# Side-chain swaps in a minibinder against a bacterial carbonic anhydrase

The target, a carbonic anhydrase from an Acetobacteraceae bacterium: MTKKSDASLVRLLKGVEKFGKEVYPHEEDLFRKLANAQSPHTLFITCGDSRVDPNLITQSSPGELFIIRNVGNIVPQVDVKDPNITAALHYAVEVMKVKNIIICGHSNCGAMKALEQFDETGKWPASDLADWLKYAEAALEKVKKTSFEKSEHVCCNLTEANVRLQISHLKTYSFIQEAKKKRNINIKGWYYNIGTGTVSVVQDSDTPPLLASEELALLKKRRN

The starting minibinder, 88 residues long: GMSDEEKYELLLESVDFFAELVRDFGIKIDEKQLEKLRERAKEDPALREFLFRVKVYYEEYKKGNEYYKRYFEKFKKNVPYFFDVFLR

This is the structural model for those sequences.
Amino acid sequence: MTKKSDASLVRLLKGVEKFGKEVYPHEEDLFRKLANAQSPHTLFITCGDSRVDPNLITQSSPGELFIIRNVGNIVPQVDVKDPNITAALHYAVEVMKVKNIIICGHSNCGAMKALEQFDETGKWPASDLADWLKYAEAALEKVKKTSFEKSEHVCCNLTEANVRLQISHLKTYSFIQEAKKKRNINIKGWYYNIGTGTVSVVQDSDTPPLLASEELALLKKRRN
Amino acid sequence: GMSDEEKYELLLESVDFFAELVRDFGIKIDEKQLEKLRERAKEDPALREFLFRVKVYYEEYKKGNEYYKRYFEKFKKNVPYFFDVFLR
């Protein structure tokens, strides 16, 4: 029993050994520059789901992304006064001066499934998880008012609605609005489909998300 | 899930559907471009996903769903730029 639970810890420690021995030396110049400073260009807010790796899906290196992870990629409104999210947002935007804020939801999200289950059964348990998920509840109400056909290869309606909701919550922070005005920072919602390996960009208007390739084409057009 | 043969058949149907759709919007797509789409779709998961989405979205668009109508308003204006990205 203890040997089996130790197996995953042993695997983790062996990975640490491999990093120091085989990976770090090949990235030595990068880590030497990072030893005393960071200058991330992007605040990346996503779920704690083990299948979501921000650096992997964006092909970013250490130092590029300032990452916030929580259950359901949730940003409570400013009036909630959540000190964890507020401090992280302030540090990324005002101290680190990030140029982009991404809120990235994902397919097969356990938090969104739990939200649906609580609403469907009428059993909102008195639990920390349920209390946390209430900050996503309005997204479910939006989905119930609109009926969209879903497919495994298209964005989950609730996940998309939640990303839009959390962006609206993000915009309740005055220092976010000031950064948008003064520095024209980008604030975007993304959807990562684990099953297809695709990232989609949630649009400002209520329309289906665009694939990353579609969004890239539009950005290239605007540079003219 | 689907077999490899079923996936390829769906892919070919999606390319053919895409060609008809683009032509219905008055946008010219020739056989060389179609053949390139077929070849690239075999190797590019993002292109396969794009083709599949366009088909699914258009079926909803035909039913009068405003959510999907707004997608096609943007789509019609930008098809050449999407070709540029996917056929490169």

The site lay mostly near the end of the target chain, along a strand (Thr198 to Ser200), a loop (Asp206 to Leu211) and a helix (Ala212 to Lys221). A second loop, carrying His153 and Val154, flanked it. The binder met this surface with its third and fourth helices. Below, residues numbered up to 88 belong to the binder, and higher numbers to the target.

All structures and binding changes here were computed, and none was measured in the lab. Each trial was built on, and compared with, the best design up to that point, called the current lead.

## Trial 1: Ala46 to Gln

Swapping Ala46 to Gln, in the binder's third helix, was predicted to strengthen binding. Alanine had only grazed the target's Thr198, Leu211 and Ser213, whereas glutamine hydrogen-bonded to the backbone of Ser213. Its longer side chain and terminal amide probably reached a polar partner that a methyl group could not use. This design became the current lead.

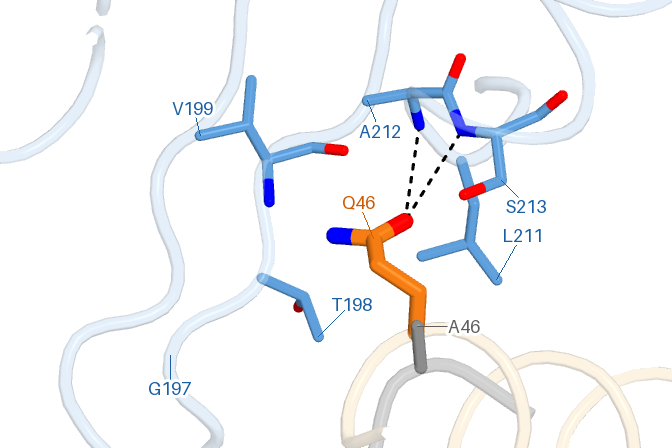
Ala46 to Gln near target Thr198, Leu211, Ala212 and Ser213, with the old side chain gray, the new one orange and target residues blue. Only one of the repeated predictions is pictured each time, with dashes for its possible hydrogen bonds; only those that persist from model to model count as bonds in the text.

## Trial 2: Pro45 to Ala and Phe82 to Tyr

Together, Pro45 to Ala and Phe82 to Tyr were predicted to improve binding. Position 45, in the third helix, brushed target Thr196 and Thr198 both before and after. In the fourth helix, Tyr82 lay against Glu214 and Ala217 just as phenylalanine had. These contacts did not explain the gain, and neither swap could be credited alone. Both joined Gln46 in the current lead.

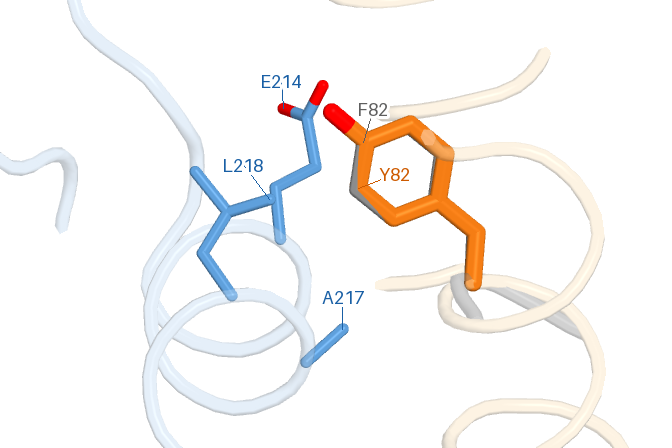
Phe82 to Tyr beside target Glu214, Ala217 and Leu218.

## Trial 3: Arg70 to Lys and Val85 to His

Arg70 to Lys with Val85 to His, both in the fourth helix, left predicted binding about the same. Arginine had formed a salt bridge with target Asp206 and a hydrogen bond to its backbone; lysine kept only the packing against Thr207. His85 preserved valine's contacts with Ser213 and Ala217, reached Leu216 and hydrogen-bonded to Lys220. A loss and a gain might have canceled, or neither might have mattered. The current lead was unchanged.

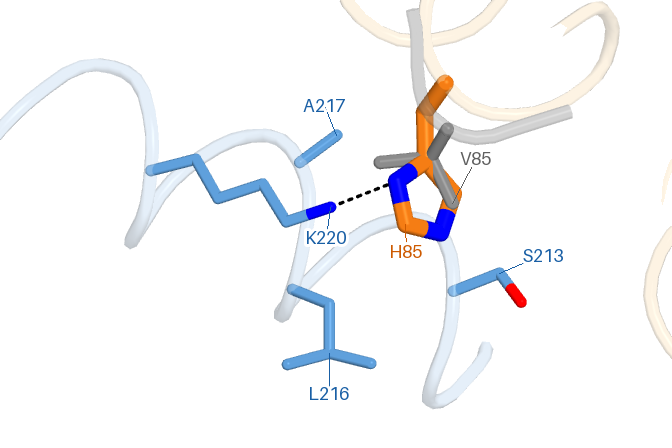
Val85 to His with target Ser213, Leu216, Ala217 and Lys220.

## Trial 4: Arg70 to Lys and Tyr81 to Ala

Pairing Arg70 to Lys with Tyr81 to Ala also made little difference to predicted binding. Lys70 again gave up the bonds to target Asp206. Further along the fourth helix, Ala81 still touched Lys221, as tyrosine had, and also met Ala217, while the binder's Lys77 gained a backbone hydrogen bond with Lys221. The aromatic ring at position 81 seemed dispensable in this setting. Neither swap was kept.

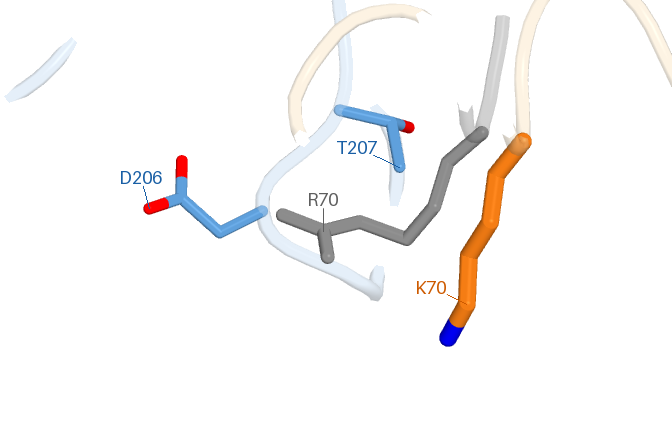
Arg70 to Lys next to target Asp206 and Thr207.

## Trial 5: Lys42 to Arg and Asn65 to Asp

The swaps Lys42 to Arg and Asn65 to Asp were predicted to weaken binding sharply. Position 42, in the second helix, had no stable contact with the target in either form. Asn65, in the loop before the fourth helix, had skimmed target Ser147, and aspartate lost even that. Elsewhere, Gln46 lost its hydrogen bonds to the Ala212 and Ser213 backbone, and Lys74 its bond to Gln203, although Tyr82 gained one to Glu214. The pair was dropped.

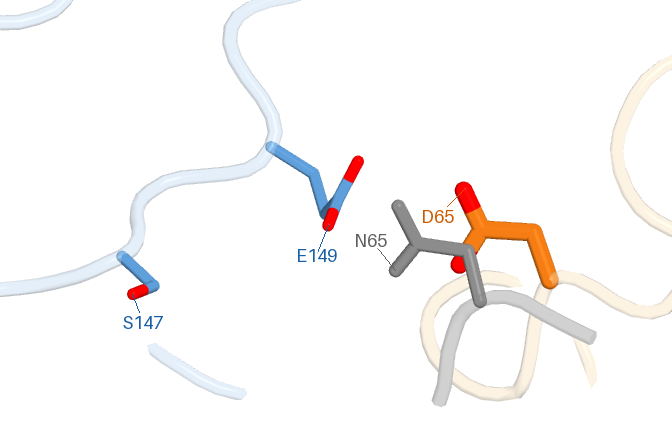
Asn65 to Asp near target Ser147 and Glu149.

## Trial 6: Asn65 to Asp

On its own, Asn65 to Asp was predicted to impair binding severely, so it was enough to account for the previous result. Aspartate now grazed target His153 and Val154 instead of Ser147, and the same Gln46 and Lys74 bonds disappeared. New contacts, including a Gln46 bond to the Val199 backbone, did not compensate.

Such light local contacts hardly explained so large a loss. Possibly the added negative charge, near target Glu149, altered how the whole binder sat. The current lead kept Asn65.

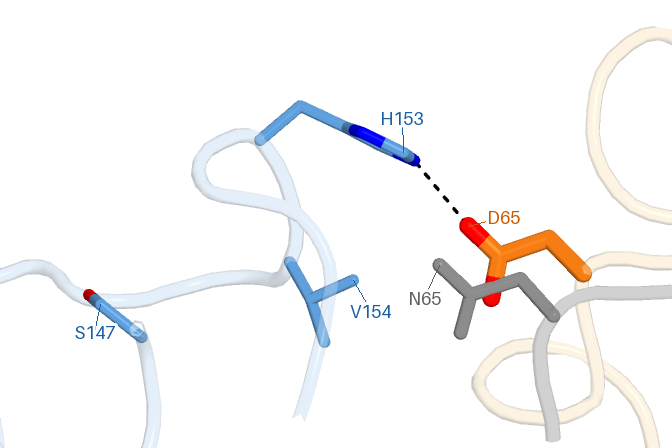
Asn65 to Asp with target Ser147, His153 and Val154.

## Trial 7: Glu49 to Asp and Tyr81 to Asp

Glu49 to Asp combined with Tyr81 to Asp was predicted to destabilize the complex greatly. From the third helix, glutamate had hydrogen-bonded to target His153 and rested against His153, Thr198 and Leu211. Aspartate, one carbon shorter, touched and bonded only to Thr198. Asp81 formed a salt bridge with Lys221, but Gln46 again lost its hold on the Ala212 and Ser213 backbone. Reduced reach at position 49 was a plausible cause, though the swaps were not separated. Both were discarded.

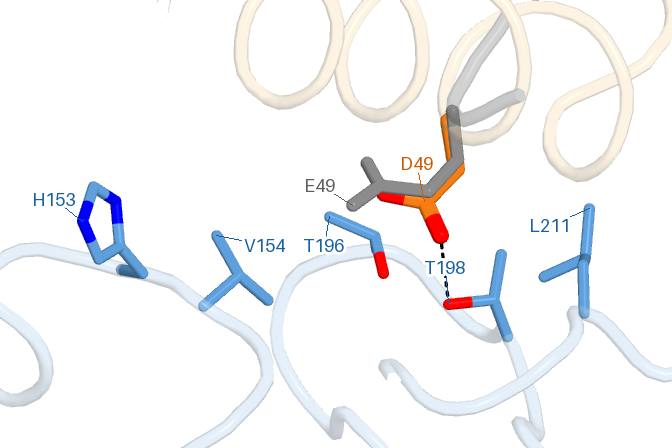
Glu49 to Asp among target His153, Thr196, Thr198 and Leu211.

## Trial 8: Val85 to His

Val85 to His alone was predicted to leave binding essentially unchanged. As in trial 3, histidine added packing on target Leu216 and a hydrogen bond to Lys220, and Tyr82 picked up Leu218. At this edge of the interface, extra polar contact may have done little more than replace water. Valine stayed.

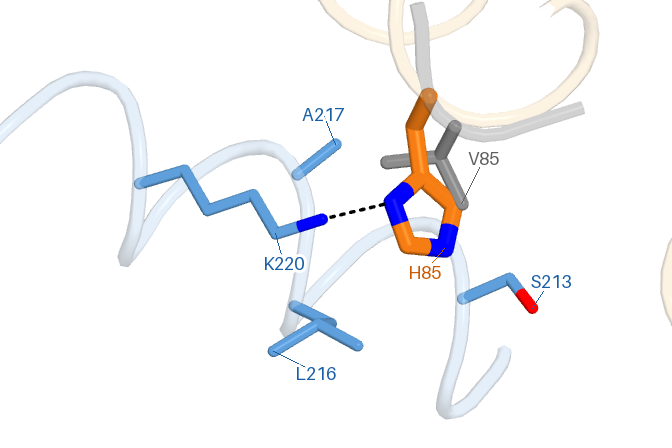
Val85 to His facing target Ser213, Leu216, Ala217 and Lys220.

## Trial 9: Arg70 to Lys

Arg70 to Lys alone had no appreciable effect on predicted binding. Lysine lay against target Thr207, without arginine's salt bridge or backbone hydrogen bond to Asp206. Those bonds apparently contributed little, and trial 3 was best read as two neutral swaps rather than a trade-off. The current lead kept arginine.

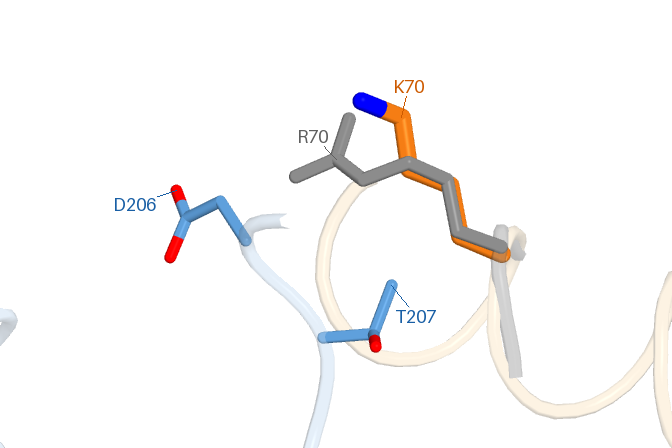
Arg70 to Lys alongside target Asp206 and Thr207.

## Trial 10: Glu49 to His and Val56 to Lys

With Glu49 to His and Val56 to Lys, both in the third helix, binding was predicted to weaken greatly. His49 left target His153 and Leu211, bonding to the Thr196 backbone and packing on Thr196 and Thr198. Lys56 hydrogen-bonded to His153, where valine had merely brushed Ser151. Gln46 lost its bonds to Ala212 and Ser213.

As in trial 7, position 49 no longer spanned His153 and Leu211. That suggested glutamate's length and shape mattered, but a second swap again left room for doubt. Neither was carried forward.

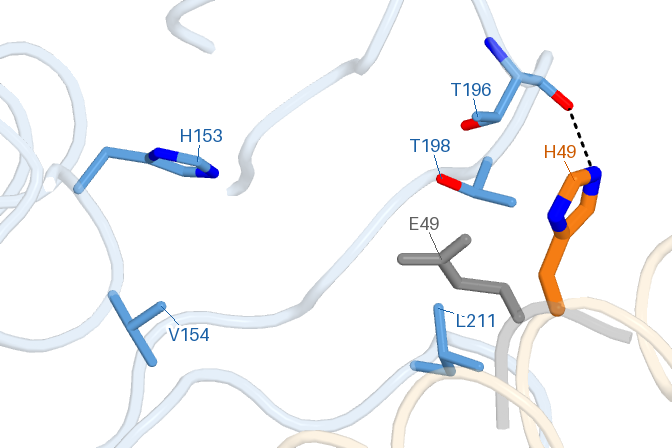
Glu49 to His with target His153, Thr196, Thr198 and Leu211.

## Trial 11: Arg70 to Glu and Tyr71 to Asp

Introducing Arg70 to Glu and Tyr71 to Asp in the fourth helix was predicted to destabilize the complex severely. The variant could not be placed reliably on the target, so its contacts were unknown. Arg70 had paired with target Asp206, while Tyr71 had covered Pro208 and Leu210 and hydrogen-bonded to Glu214. The swaps removed that ring and put negative charges near acidic residues, and either could have hurt. The current lead stood.

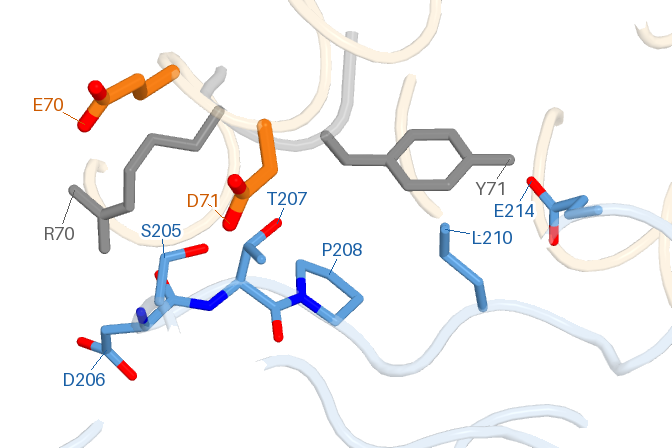
Arg70 to Glu and Tyr71 to Asp, laid onto the earlier design's pose, near target Asp206, Pro208, Leu210 and Glu214.

## Trial 12: Gln46 to Val and Tyr67 to Asn

Gln46 to Val plus Tyr67 to Asn was predicted to impair binding heavily. Valine's side chain cannot form hydrogen bonds, and it only skimmed target Leu211 and Ser213. In the fourth helix, Tyr67 had stretched across Asp206, Thr207 and Pro208, while the smaller asparagine reached just Asp206. Lys74 also lost its bond to Gln203. Both helices gave up contacts, so the blame could not be divided, and the pair was rejected.

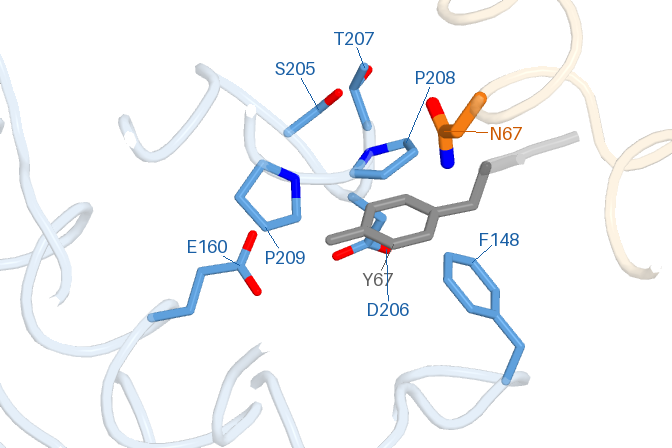
Tyr67 to Asn by target Asp206, Thr207 and Pro208.

## Trial 13: Arg53 to Lys

Arg53 to Lys, in the third helix, was predicted to weaken binding substantially. Arginine had hydrogen-bonded to target Ser200 and the His153 backbone while packing on Leu211. Lysine kept the packing but turned to the Pro209 backbone and a salt bridge with Glu214, and Gln46 lost its bonds to Ala212 and Ser213.

Since the charge was unchanged, the likely difference was arginine's broad guanidinium group, which can link separate partners. The same swap had been harmless at position 70, so how conservative a swap was depended on its setting. Arg53 remained.

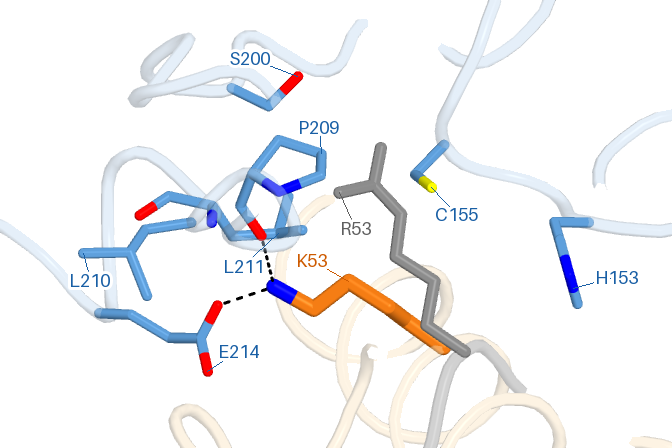
Arg53 to Lys amid target His153, Ser200, Pro209, Leu211 and Glu214.

## Trial 14: Tyr57 to Phe and Tyr81 to Gln

A large loss of binding was predicted for Tyr57 to Phe with Tyr81 to Gln. No dependable arrangement of the complex emerged. Tyr57, in the third helix, had packed on target Val154 and Pro208, and Tyr81 on Lys221. The earlier tolerance of Ala81 cast some suspicion on position 57, but its hydroxyl had shown no hydrogen bond to the target, and the cause remained open. Neither swap was adopted.

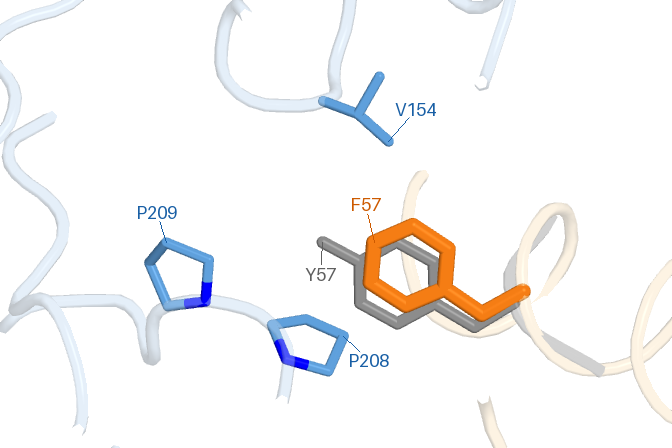
Tyr57 to Phe, laid onto the earlier design's pose, with target Val154, Pro208 and Pro209.

## Trial 15: Tyr71 to Arg

The single swap Tyr71 to Arg was predicted to destabilize the complex drastically, and it left the binder's placement uncertain. Arginine could in principle have paired with target Glu214. However, a flexible, charged side chain was probably a poor replacement for a flat ring against the nonpolar Pro208 and Leu210. Tyrosine was retained.

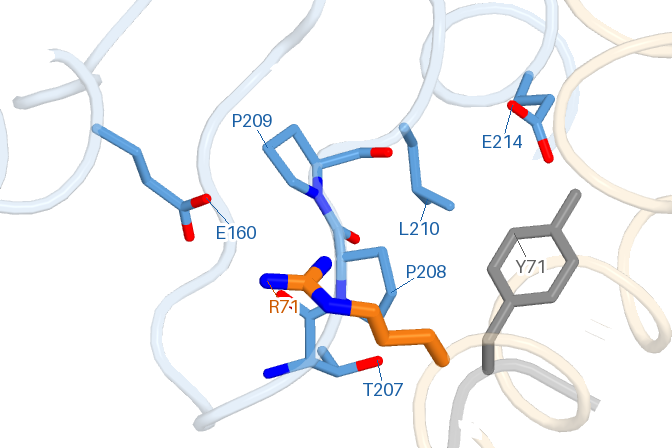
Tyr71 to Arg, laid onto the earlier design's pose, near target Pro208, Leu210 and Glu214.

## Trial 16: Phe52 to Arg

Predicted binding held about level after Phe52 to Arg, in the third helix. Phenylalanine had leaned on target His153, whereas arginine found no lasting partner. Elsewhere, Lys74 lost its bond to Gln203, while Gln46 gained one to the Val199 backbone, Tyr67 met Cys155 and Arg70 paired with Asp204. The ring seemed unnecessary, or these adjustments made up for it. The current lead did not change.

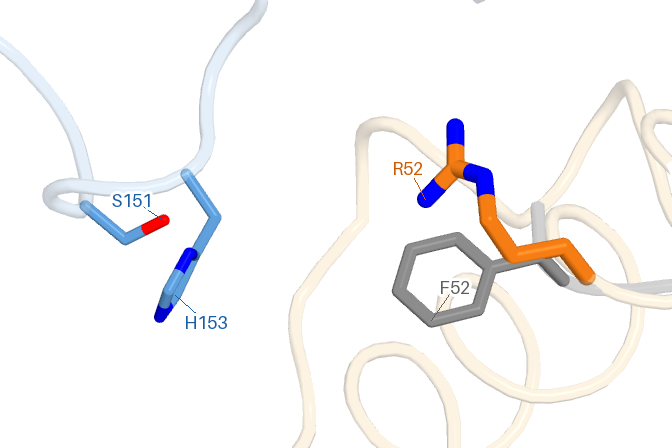
Phe52 to Arg beside target Ser151 and His153.

## Trial 17: Glu60 to Asp and Tyr71 to Asp

Glu60 to Asp together with Tyr71 to Asp was predicted to impair binding profoundly, with no trustworthy model of the complex. Glu60, in the third helix, had sat near the like charge of target Glu149, and aspartate kept that charge. Every variant lacking Tyr71 had fared this way, which pointed to the loss of its packing on Pro208 and Leu210, although Asp60 could not be cleared. Both swaps were set aside.

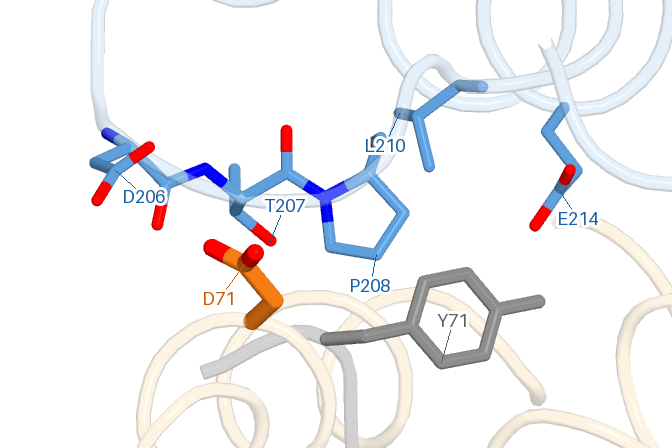
Tyr71 to Asp, laid onto the earlier design's pose, with target Pro208, Leu210 and Glu214.

## The best design

The design from trial 2 was the best overall: GMSDEEKYELLLESVDFFAELVRDFGIKIDEKQLEKLRERAKEDAQLREFLFRVKVYYEEYKKGNEYYKRYFEKFKKNVPYYFDVFLR

It carried Pro45 to Ala, Ala46 to Gln and Phe82 to Tyr. Its interface was modelled with confidence, and it was predicted to bind far more strongly than the starting design.

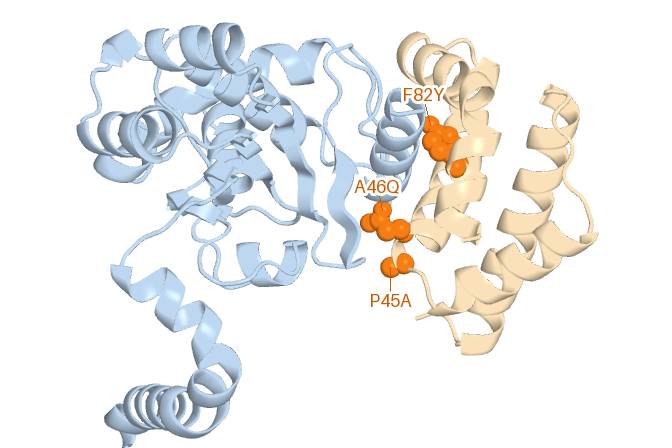
The whole final complex, with the target pale blue, the binder pale orange and side chains that differ from the start as orange spheres.

## What this target wanted from a binder

The predictions favored Tyr71 against target Pro208 and Leu210, with a hydrogen bond to Glu214, and Arg53 linking His153 to Ser200. They also favored glutamine at position 46, long and polar enough to reach the backbone of Ala212 and Ser213. Loss of those bonds recurred among variants predicted to bind much more weakly. Single swaps supported all three positions.

Paired swaps gave less certain support to Glu49 spanning His153 and Leu211, to Tyr57 and Tyr67 around Pro208, and to Ala45 with Tyr82. Positions 52, 70, 81 and 85 each accepted a substitution without predicted benefit.

The predictions argued against a charged residue at position 71, lysine at 53 and aspartate at 65. They favored preserving the core packing and hydrogen bonds over adding salt bridges or contacts at the rim.